The target is a DUF3788 family protein from an Oscillospiraceae bacterium.

Target sequence: MKEQVNILLSKEALFMWNKLTDAIDSLYDVDRIWNKGFGAWKIEYKYRRGGKTLCTFYAKENAANLLITYGKAEREKFEKIKGSVSKQLQDIYDRTETLHDGKWLWIPLDNETSVEDVIEMLKIKRRPNRKVS

Starting minibinder: DEDEFETAEDLQDNFGPKGEKRFKRIYKRLEKEIGKGLTKKQIDDLALFFQFQGVDASEFLKEIKKAKNGKEAKKVVKKFYKKAKKLNSEDENQ

This is the structural model for those sequences.
């Protein structure tokens, strides 16, 4: 599955996929699960622990997206810091409908993606749990 | 049974075959039970399916909220299903 991602993604998407997964791996000790995706999104890579999903990466031909799902509590926390993240992330958040009491934030991975701000969004869901750097 | 626990996190795990299965079940019901409308849960299931097929969920929600019965709801769902198929099977059908 990992080798298939290297072949599937454009150089830009692959760079950001690796940069984000490296950053998450350095902060979080959670399960990382490869699955078959859905539709055109051929690959799913899920970060999950204790029955709770932190985030999920999806890959298709030449593109990747990150899914972060915010329940009510996470939305309330994020609203307090929304002005501090990139315009792209603010716009994604604002235009995303609430379905099943959640915002299903579909974040493209490209050169505009702010790794720092994505990490701040993940911290809303779960504190980093790696003890030693 | 089709009434599983459905937190946002659980539905995130069900986008593959299980998400499409939910869609097909709702659509088949609409074809058979014209007099019944959709529940909020069923509408959210459809909107999520469409969102991840590349369809504007807000547009779907606006139209489905105007549907007064199962017949109108079926028409809206069919419209957006065709839109989703076109976006995903694409391309050069001219």
């Amino acid at each position: 599955m990992k080798e298939q991602v290297n072949i599937l993604l454009s150089k830009e998407a692959l760079f950001m996929w690796n940069k984000l997964t490296d950053a998450i791996d350095s902060l979080y000790d959670v399960d990382r699960i490869w699955n078959k995706g859905f539709g055109a999104w051929k690959i799913e890579y899920k970060y999950r622990r204790g029955g709770k999903t932190l985030c999920t990466f999806y890959a298709k031909e030449n593109a990747a997206n990150l899914l972060i799902t915010y329940g009510k509590a996470e939305r309330e926390k994020f609203e307090k810091i929304k002005g501090s993240v990139s315009k792209q992330l603010q716009d994604i958040y604002d235009r995303t409908e609430t379905l099943h009491d959640g915002k299903w934030l579909w974040i493209p991975l490209d050169n505009e993606t702010s790794v720092e701000d994505v990490i701040e969004m993940l911290k809303i869901k779960r504190r980093p749990n790696r003890k030693v750097s | 049974d089709e009434d599983e626990f459905e937190t946002a996190e659980d539905l995130q795990d069900n986008f593959g075959p299980k998400g499409e299965k939910r869609f097909k079940r709702i659509y088949k019901r609409l074809e058979k039970e014209i007099g019944k409308g959709l529940t909020k849960k069923q509408i959210d299931d459809l909107a999520l399916f469409f969102q991840f097929q590349g369809v504007d969920a807000s547009e779907f929600l606006k139209e489905i909220k105007k549907a007064k019965n199962g017949k109108e709801a079926k028409k809206v769902v069919k419209k957006f299903y065709k839109k989703a198929k076109k976006l995903n099977s694409e391309d050069e059908n001219q």

All structures here are computed, and every change in binding reflects a model's assessment of the predicted interface, not a measurement.

Is the candidate with tyrosine in place of both Glu6 and Ala47 worse at binding the target than the starting design?

Prediction: Yes, far worse. The binder's Tyr6 only grazes the target's His100. On helix 3, Ala47 rests against the target's Leu99, and tyrosine extends that contact to Glu97. But the binder shifts, and its Asp44 and Asp45 each lose a hydrogen bond to His100, so the added bulk may disturb the fit.

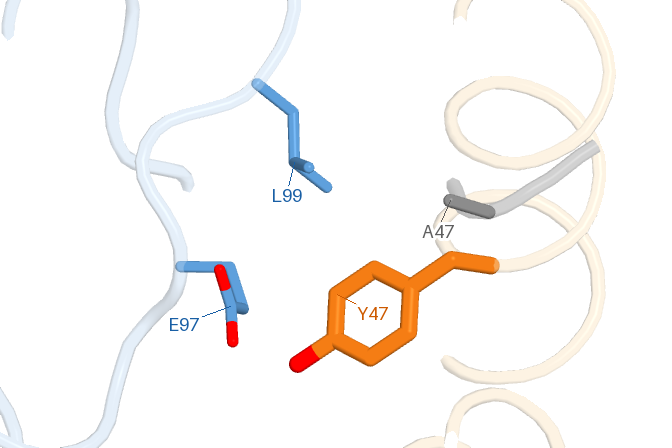
Tyrosine in place of Ala47 beside the target's Glu97 and Leu99, with the old side chain gray, the new one orange and target residues blue. Each close-up shows one of several predicted models, with close polar atoms joined by dashes; the text follows the consensus of the predictions, so the two can differ.

Does serine in place of Asp45, with asparagine in place of Gln53, improve binding?

Prediction: No, it makes binding worse. Serine preserves the aspartate's hydrogen bonds to the target's His100, while binder position 53 trades a faint touch on the target's Phe38 for one on Gly39. The binder's Ser58 stops packing against the target's Glu97, but these small differences leave the decline largely unexplained.

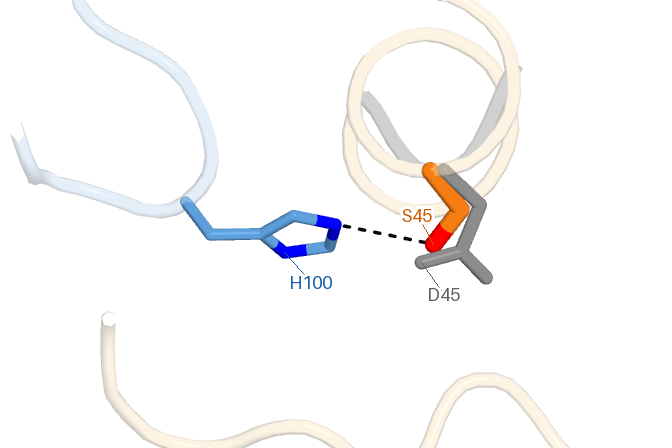
Serine in place of Asp45, with the target's His100.

Would you expect isoleucine in place of Phe52 and tyrosine in place of Leu61 to help this binder engage the target?

Prediction: No, they should hinder engagement severely. The binder's Phe52 normally nestles among the target's Phe38, Leu67, Trp104 and Trp106, and its Leu61 lies against Glu97 and Leu99. The model cannot place this candidate with confidence. Losing a flat ring in an aromatic patch is a plausible cause, though either mutation could be responsible.

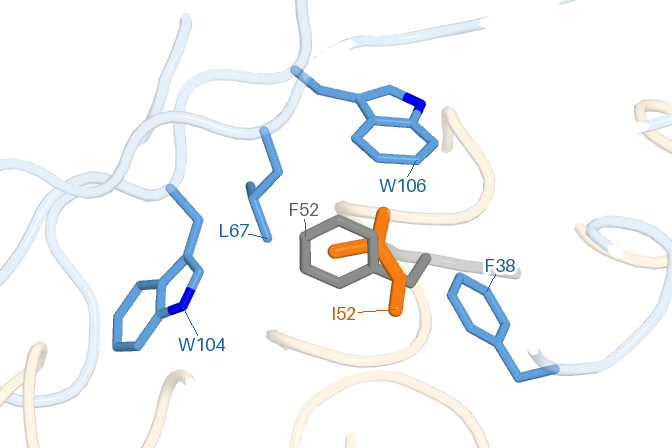
Isoleucine in place of Phe52, with the target's Phe38, Leu67, Trp104 and Trp106.

Valine in place of Gln12 and asparagine in place of Leu61: keep or toss, binding-wise?

Prediction: Toss; binding worsens. From helix 1, the binder's Gln12 hydrogen-bonds to the target's Thr56 and Thr69 and packs against Leu67 and Trp104. Short, nonpolar valine manages only a contact with Thr53. The binder's Asn61 gives up leucine's packing for a hydrogen bond to the target's Glu97, and the binder shifts.

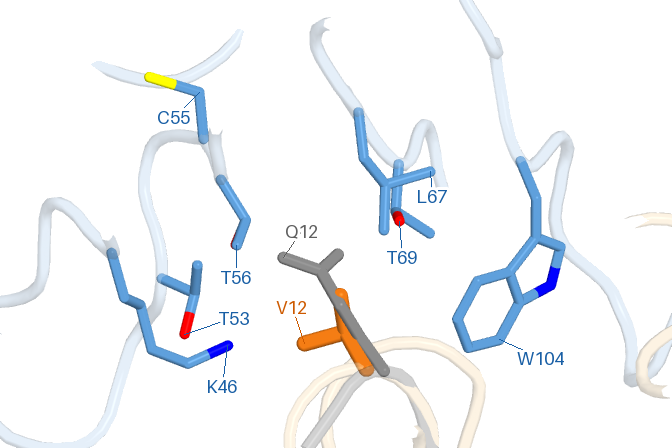
Valine in place of Gln12, with target residues including Thr53, Thr56, Leu67, Thr69 and Trp104.

Is the candidate with leucine in place of Lys41 and glutamine in place of Leu61 worse at binding than the running best?

Prediction: Yes, it is worse. Leu41 packs and forms a backbone hydrogen bond at the target's His100, which lysine only brushes. However, Gln61 hardly reaches the target's Glu97 and Leu99, and in the shifted pose the binder's Gln12 loses Thr56, Leu67 and Trp104. The gain at His100 apparently cannot cover those losses.

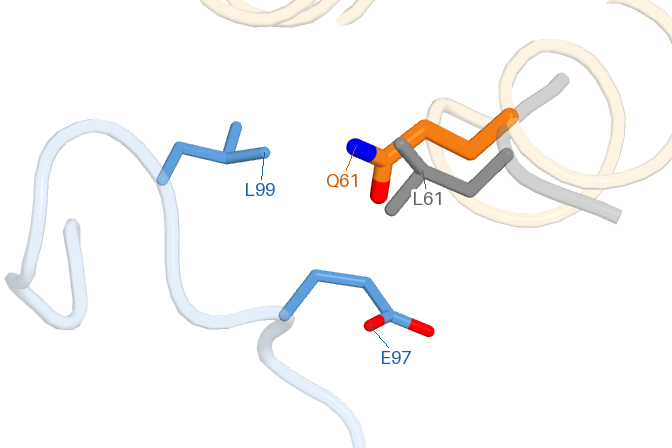
Glutamine in place of Leu61, with the target's Glu97 and Leu99.

Does aspartate in place of Glu6, with threonine in place of Asp44, improve binding?

Prediction: No, it makes binding much worse, and no reliable pose emerges. The binder's Glu6 has no steady contact to lose, whereas its Asp44 packs against the target's Leu99 and His100 and hydrogen-bonds to the His100 backbone. That makes the branched, uncharged threonine the likelier culprit.

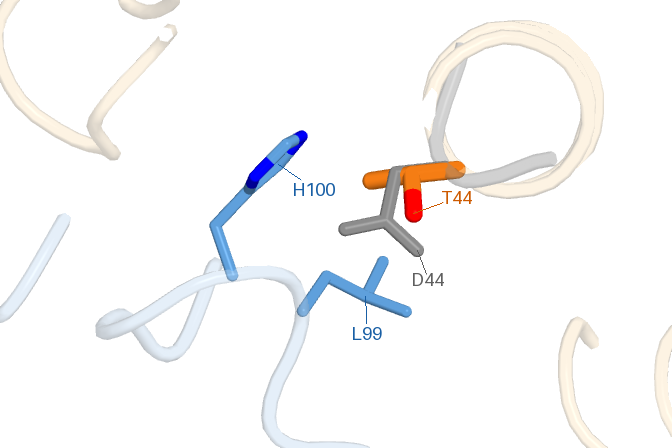
Threonine in place of Asp44, with the target's Leu99 and His100.

Would you expect isoleucine in place of Gln12 and glutamate in place of Asp45 to help engagement?

Prediction: No, they should hinder it badly. Ile12 retains the packing on the target's Leu67 and Trp104 but has no polar group for Thr56 and Thr69. Glu45 keeps aspartate's charge, yet loses its hydrogen bonds to the target's His100 as the binder shifts. Side-chain length may matter here as well as charge.

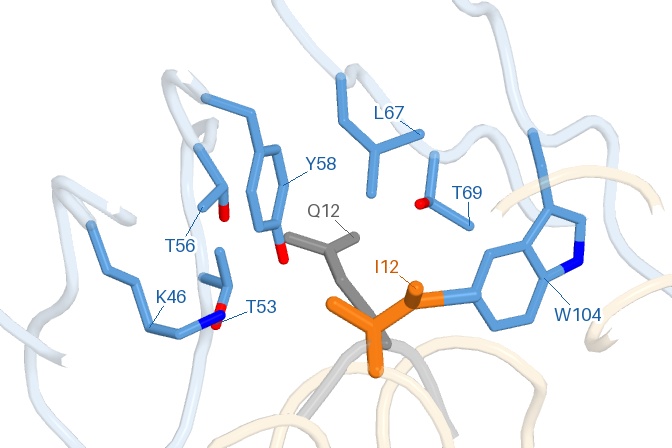
Isoleucine in place of Gln12, with target residues including Thr56, Leu67, Thr69 and Trp104.

Tyrosine in place of both Asp45 and Ala47: keep or toss?

Prediction: Toss; binding worsens. Tyr47 again spans the target's Glu97 and Leu99, but Tyr45 makes no steady contact where aspartate held His100. The binder moves, gaining contacts with the target's Phe38 and Trp106 that seem not to compensate. Both candidates carrying Tyr47 also lose the hydrogen bond from the binder's Ser58 to Glu97.

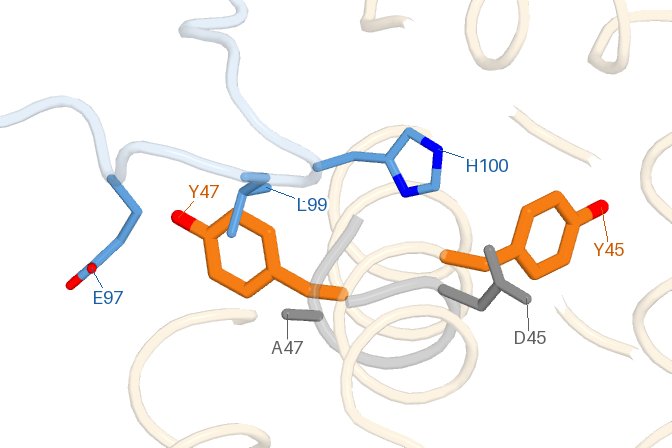
Tyrosines in place of Asp45 and Ala47, with the target's Glu97, Leu99 and His100.

Is the candidate with phenylalanine in place of Gln53 and glutamate in place of Asp91 worse at binding than the running best?

Prediction: No, it is better. Where glutamine only skims the target's Phe38, the new ring packs against both Phe38 and Gly39, whose lack of a side chain leaves the backbone accessible. Binder position 91 makes no steady contact before or after, so Phe53 is the more likely contributor. The pose also adjusts: the binder's Ala8 gains a backbone hydrogen bond with the target's His100, while its Asp13 loses a salt bridge to Lys46. Both mutations enter the running best.

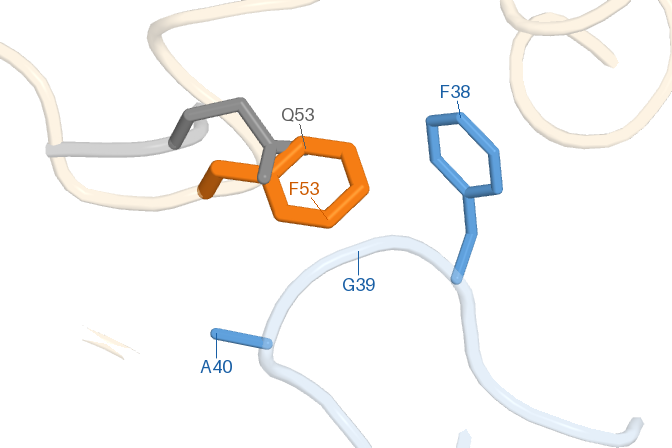
Phenylalanine in place of Gln53, with the target's Phe38, Gly39 and Ala40.

Does phenylalanine in place of Asp45, with asparagine in place of Phe53, improve binding?

Prediction: No, it makes binding far worse. Phe45 abandons the hydrogen bond to the target's His100 and finds no lasting substitute. Small, polar Asn53 only skirts the target's Phe38, Gly39 and Ala40, where the ring packed on the first two. Both sites weaken, so the blame may be shared.

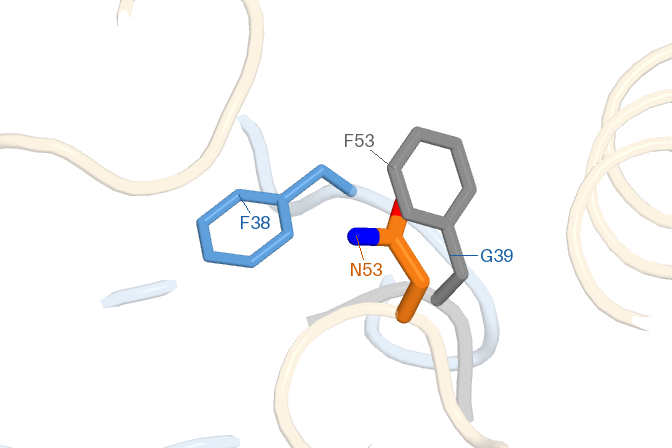
Asparagine in place of Phe53 near the target's Phe38 and Gly39, with the old binder laid onto the new pose.

Would you expect leucine in place of Asp44 and lysine in place of Glu92 to help engagement?

Prediction: No, they should hinder it greatly. Leu44 still touches the target's His100, but loses Leu99 and cannot reproduce aspartate's hydrogen bond to the His100 backbone. Binder position 92 has no steady contact either way. Together with the threonine candidate, this suggests that aspartate is particularly suited to position 44.

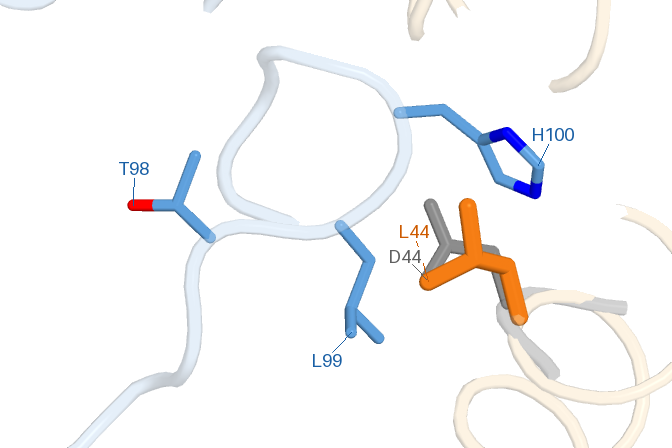
Leucine in place of Asp44, with the target's Thr98, Leu99 and His100.

Threonine in place of Gly16 and lysine in place of Phe53: keep or toss?

Prediction: Toss; binding worsens. In the loop after helix 1, Thr16 packs against the target's Phe38, which glycine scarcely reaches. But the binder's Phe15 loses that ring, and Lys53 keeps only the contact with the target's Gly39. Coverage of Phe38 seems poorer overall, and the binder's Ser58 also lets go of the target's Glu97.

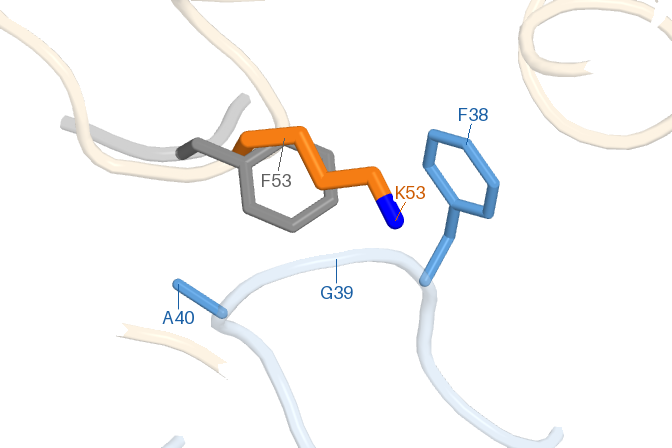
Lysine in place of Phe53, with the target's Phe38, Gly39 and Ala40.

Is the candidate with glutamine in place of Asp13 and tryptophan in place of Glu92 worse at binding than the running best?

Prediction: Yes, much worse. The binder's Asp13 hydrogen-bonds to the target's Thr53, whereas glutamine bonds to the Gly51 backbone and removes a negative charge near Lys46 and Arg48. Trp92 finds no steady partner. The pose shifts, and the binder's Gln51 and Phe52 lose hydrogen bonds to the target's Trp106 and Ala40, which may add to the cost.

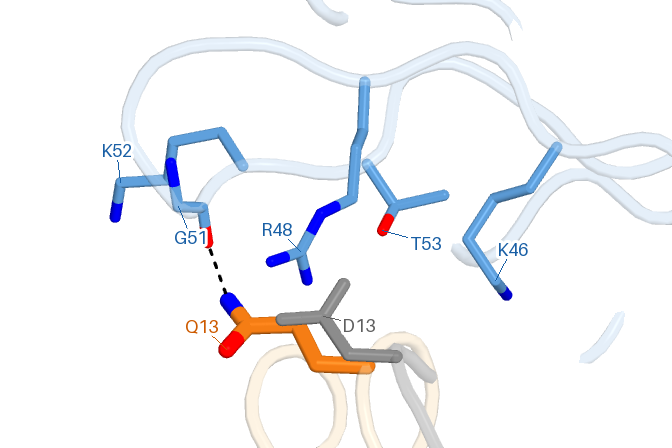
Glutamine in place of Asp13, with the target's Lys46, Arg48, Gly51, Lys52 and Thr53.

Does asparagine in place of Gly16, with tyrosine in place of Phe49, improve binding?

Prediction: Yes. Asn16 turns a glancing contact into packing on the target's Phe38, and adds hydrogen bonds to Glu44 and the Lys36 backbone. Its amide can both donate and accept, which suits this polar edge. Tyr49 packs on Phe38 as phenylalanine did, and the binder's Asp13 regains its salt bridge with the target's Lys46. The contacts point to Asn16, though it is never tried alone. Both mutations join the running best.

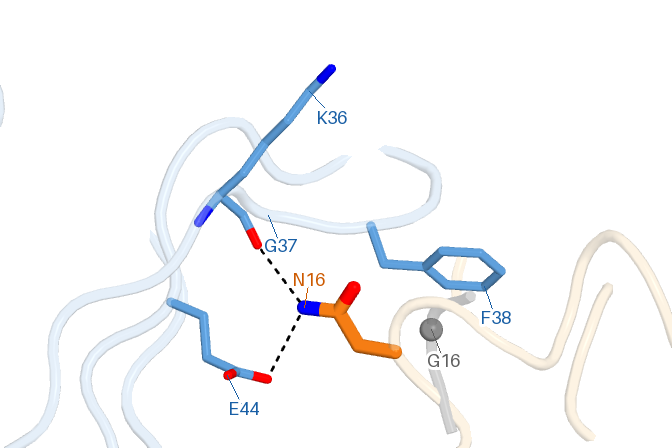
Asparagine in place of Gly16, with the target's Lys36, Gly37, Phe38 and Glu44.

Would you expect aspartate in place of Glu4 and leucine in place of Glu6 to help engagement?

Prediction: No, they should hinder it sharply. Binder position 4 has no steady contact in either form. In the running best, Glu6 hydrogen-bonds through its backbone to the target's His100, and Leu6 does not. The binder's Gln12 and Asn16 lose hydrogen bonds too. Since leucine has the same backbone atoms, the effect is probably indirect, perhaps through the shape of this loop.

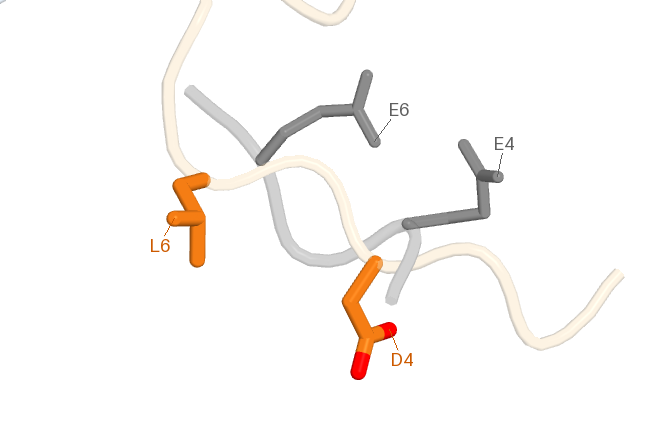
Leucine in place of Glu6 and aspartate in place of Glu4, with the old binder laid onto the new pose and no target residue close enough to draw.

Isoleucine in place of Asp45 and glutamine in place of Asn88: keep or toss?

Prediction: Toss; binding worsens greatly. Nonpolar Ile45 only grazes the target's His100, losing aspartate's hydrogen bonds. On helix 5, Gln88 exchanges packing on the target's Ala40 for a hydrogen bond to the Gly39 backbone. Once again, a candidate that replaces Asp45 falls behind.

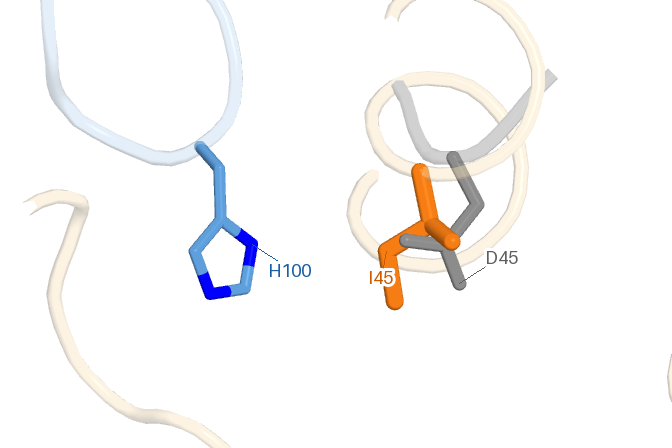
Isoleucine in place of Asp45, with the target's His100.

Is the candidate with arginine in place of Phe53 and asparagine in place of Ser58 worse at binding than the running best?

Prediction: Yes, it is worse. Arg53 packs on the target's Gly39, just as Phe53 now does, but the binder's Phe15 and Tyr49 lose contact with the target's Phe38. On helix 4, Asn58 gives up serine's hold on the target's Glu97 and bonds to the Arg95 backbone. Either loss could account for the decline.

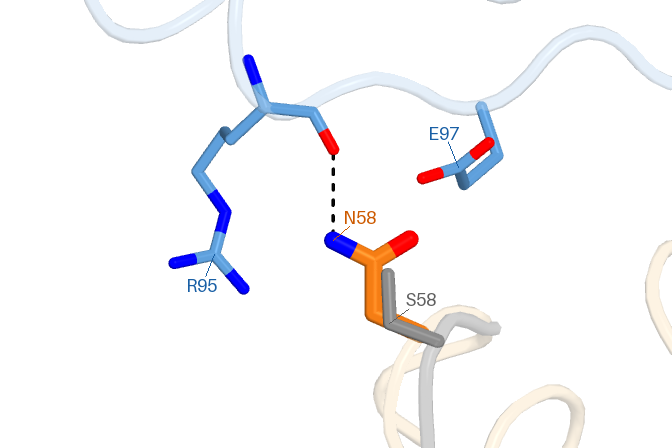
Asparagine in place of Ser58, with the target's Arg95 and Glu97.

Does tyrosine in place of both Leu11 and Phe52 improve binding?

Prediction: No, it's roughly neutral. Tyr11 packs against the target's His100 and Trp104, as leucine does. Tyr52 preserves phenylalanine's contacts with the target's Phe38, Ala40, Tyr58 and Trp106, adding Trp104 and a backbone hydrogen bond to Trp41. The binder's Ala8 meanwhile loses His100, Gly102 and Trp104, so gains and losses may cancel. The running best stays unchanged.

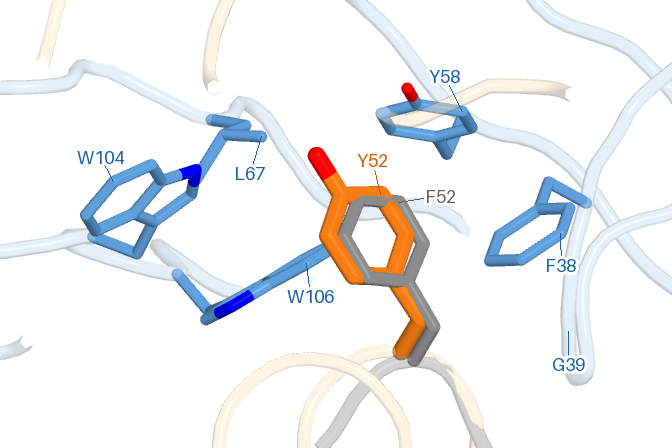
Tyrosine in place of Phe52, with the target's Phe38, Gly39, Tyr58, Leu67, Trp104 and Trp106.

The best design overall carries Asn16, Tyr49, Phe53 and Glu91. Its interface is modelled with confidence, and it is predicted to bind far better than the starting design.

Final sequence: DEDEFETAEDLQDNFNPKGEKRFKRIYKRLEKEIGKGLTKKQIDDLALYFQFFGVDASEFLKEIKKAKNGKEAKKVVKKFYKKAKKLNSEEENQ

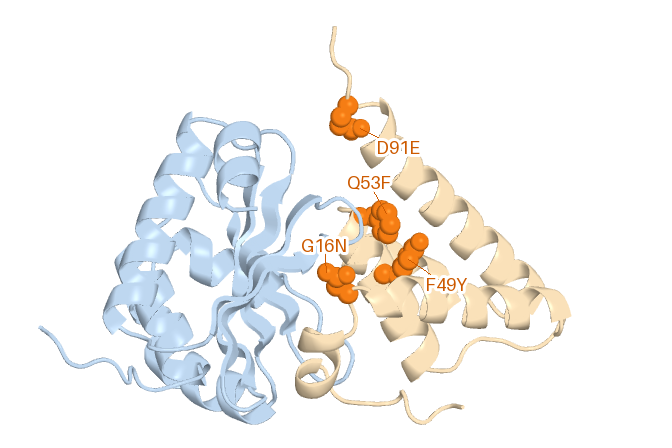
The final complex, with the target pale blue, the binder pale orange and side chains that differ from the start shown as orange spheres.

So what does this target want? Mutations come in pairs here, so preferences at single positions are inferences. The predictions favor aromatic binder residues around the target's Phe38 and Gly39: Phe15, phenylalanine or tyrosine at 49, and phenylalanine at 53. Binder position 52 appears to need a ring too, either phenylalanine or tyrosine, against the target's Phe38, Tyr58 and Trp106. The binder's Ala8, Leu11 and Leu48 provide nonpolar cover for the target's Trp104.

Around that packing, the predictions favor specific polar side chains. The binder's Asp44 and Asp45 hold the target's His100, its Asp13 pairs with Lys46 and Arg48, and its Asn16 reaches Lys36 and Glu44. The binder's Gln12 lies against the target's Thr53, Thr69 and Trp104, its Gln51 bonds to Trp106, and its Ser58 and Leu61 meet Glu97.

The changes to avoid, by these predictions, are replacing those aspartates or the binder's Glu6, putting a branched nonpolar residue at 12, crowding position 47 with tyrosine, and swapping Phe53 or Leu61 for a polar residue. A new contact in one place often comes with losses in another, so judge each mutation across the whole interface.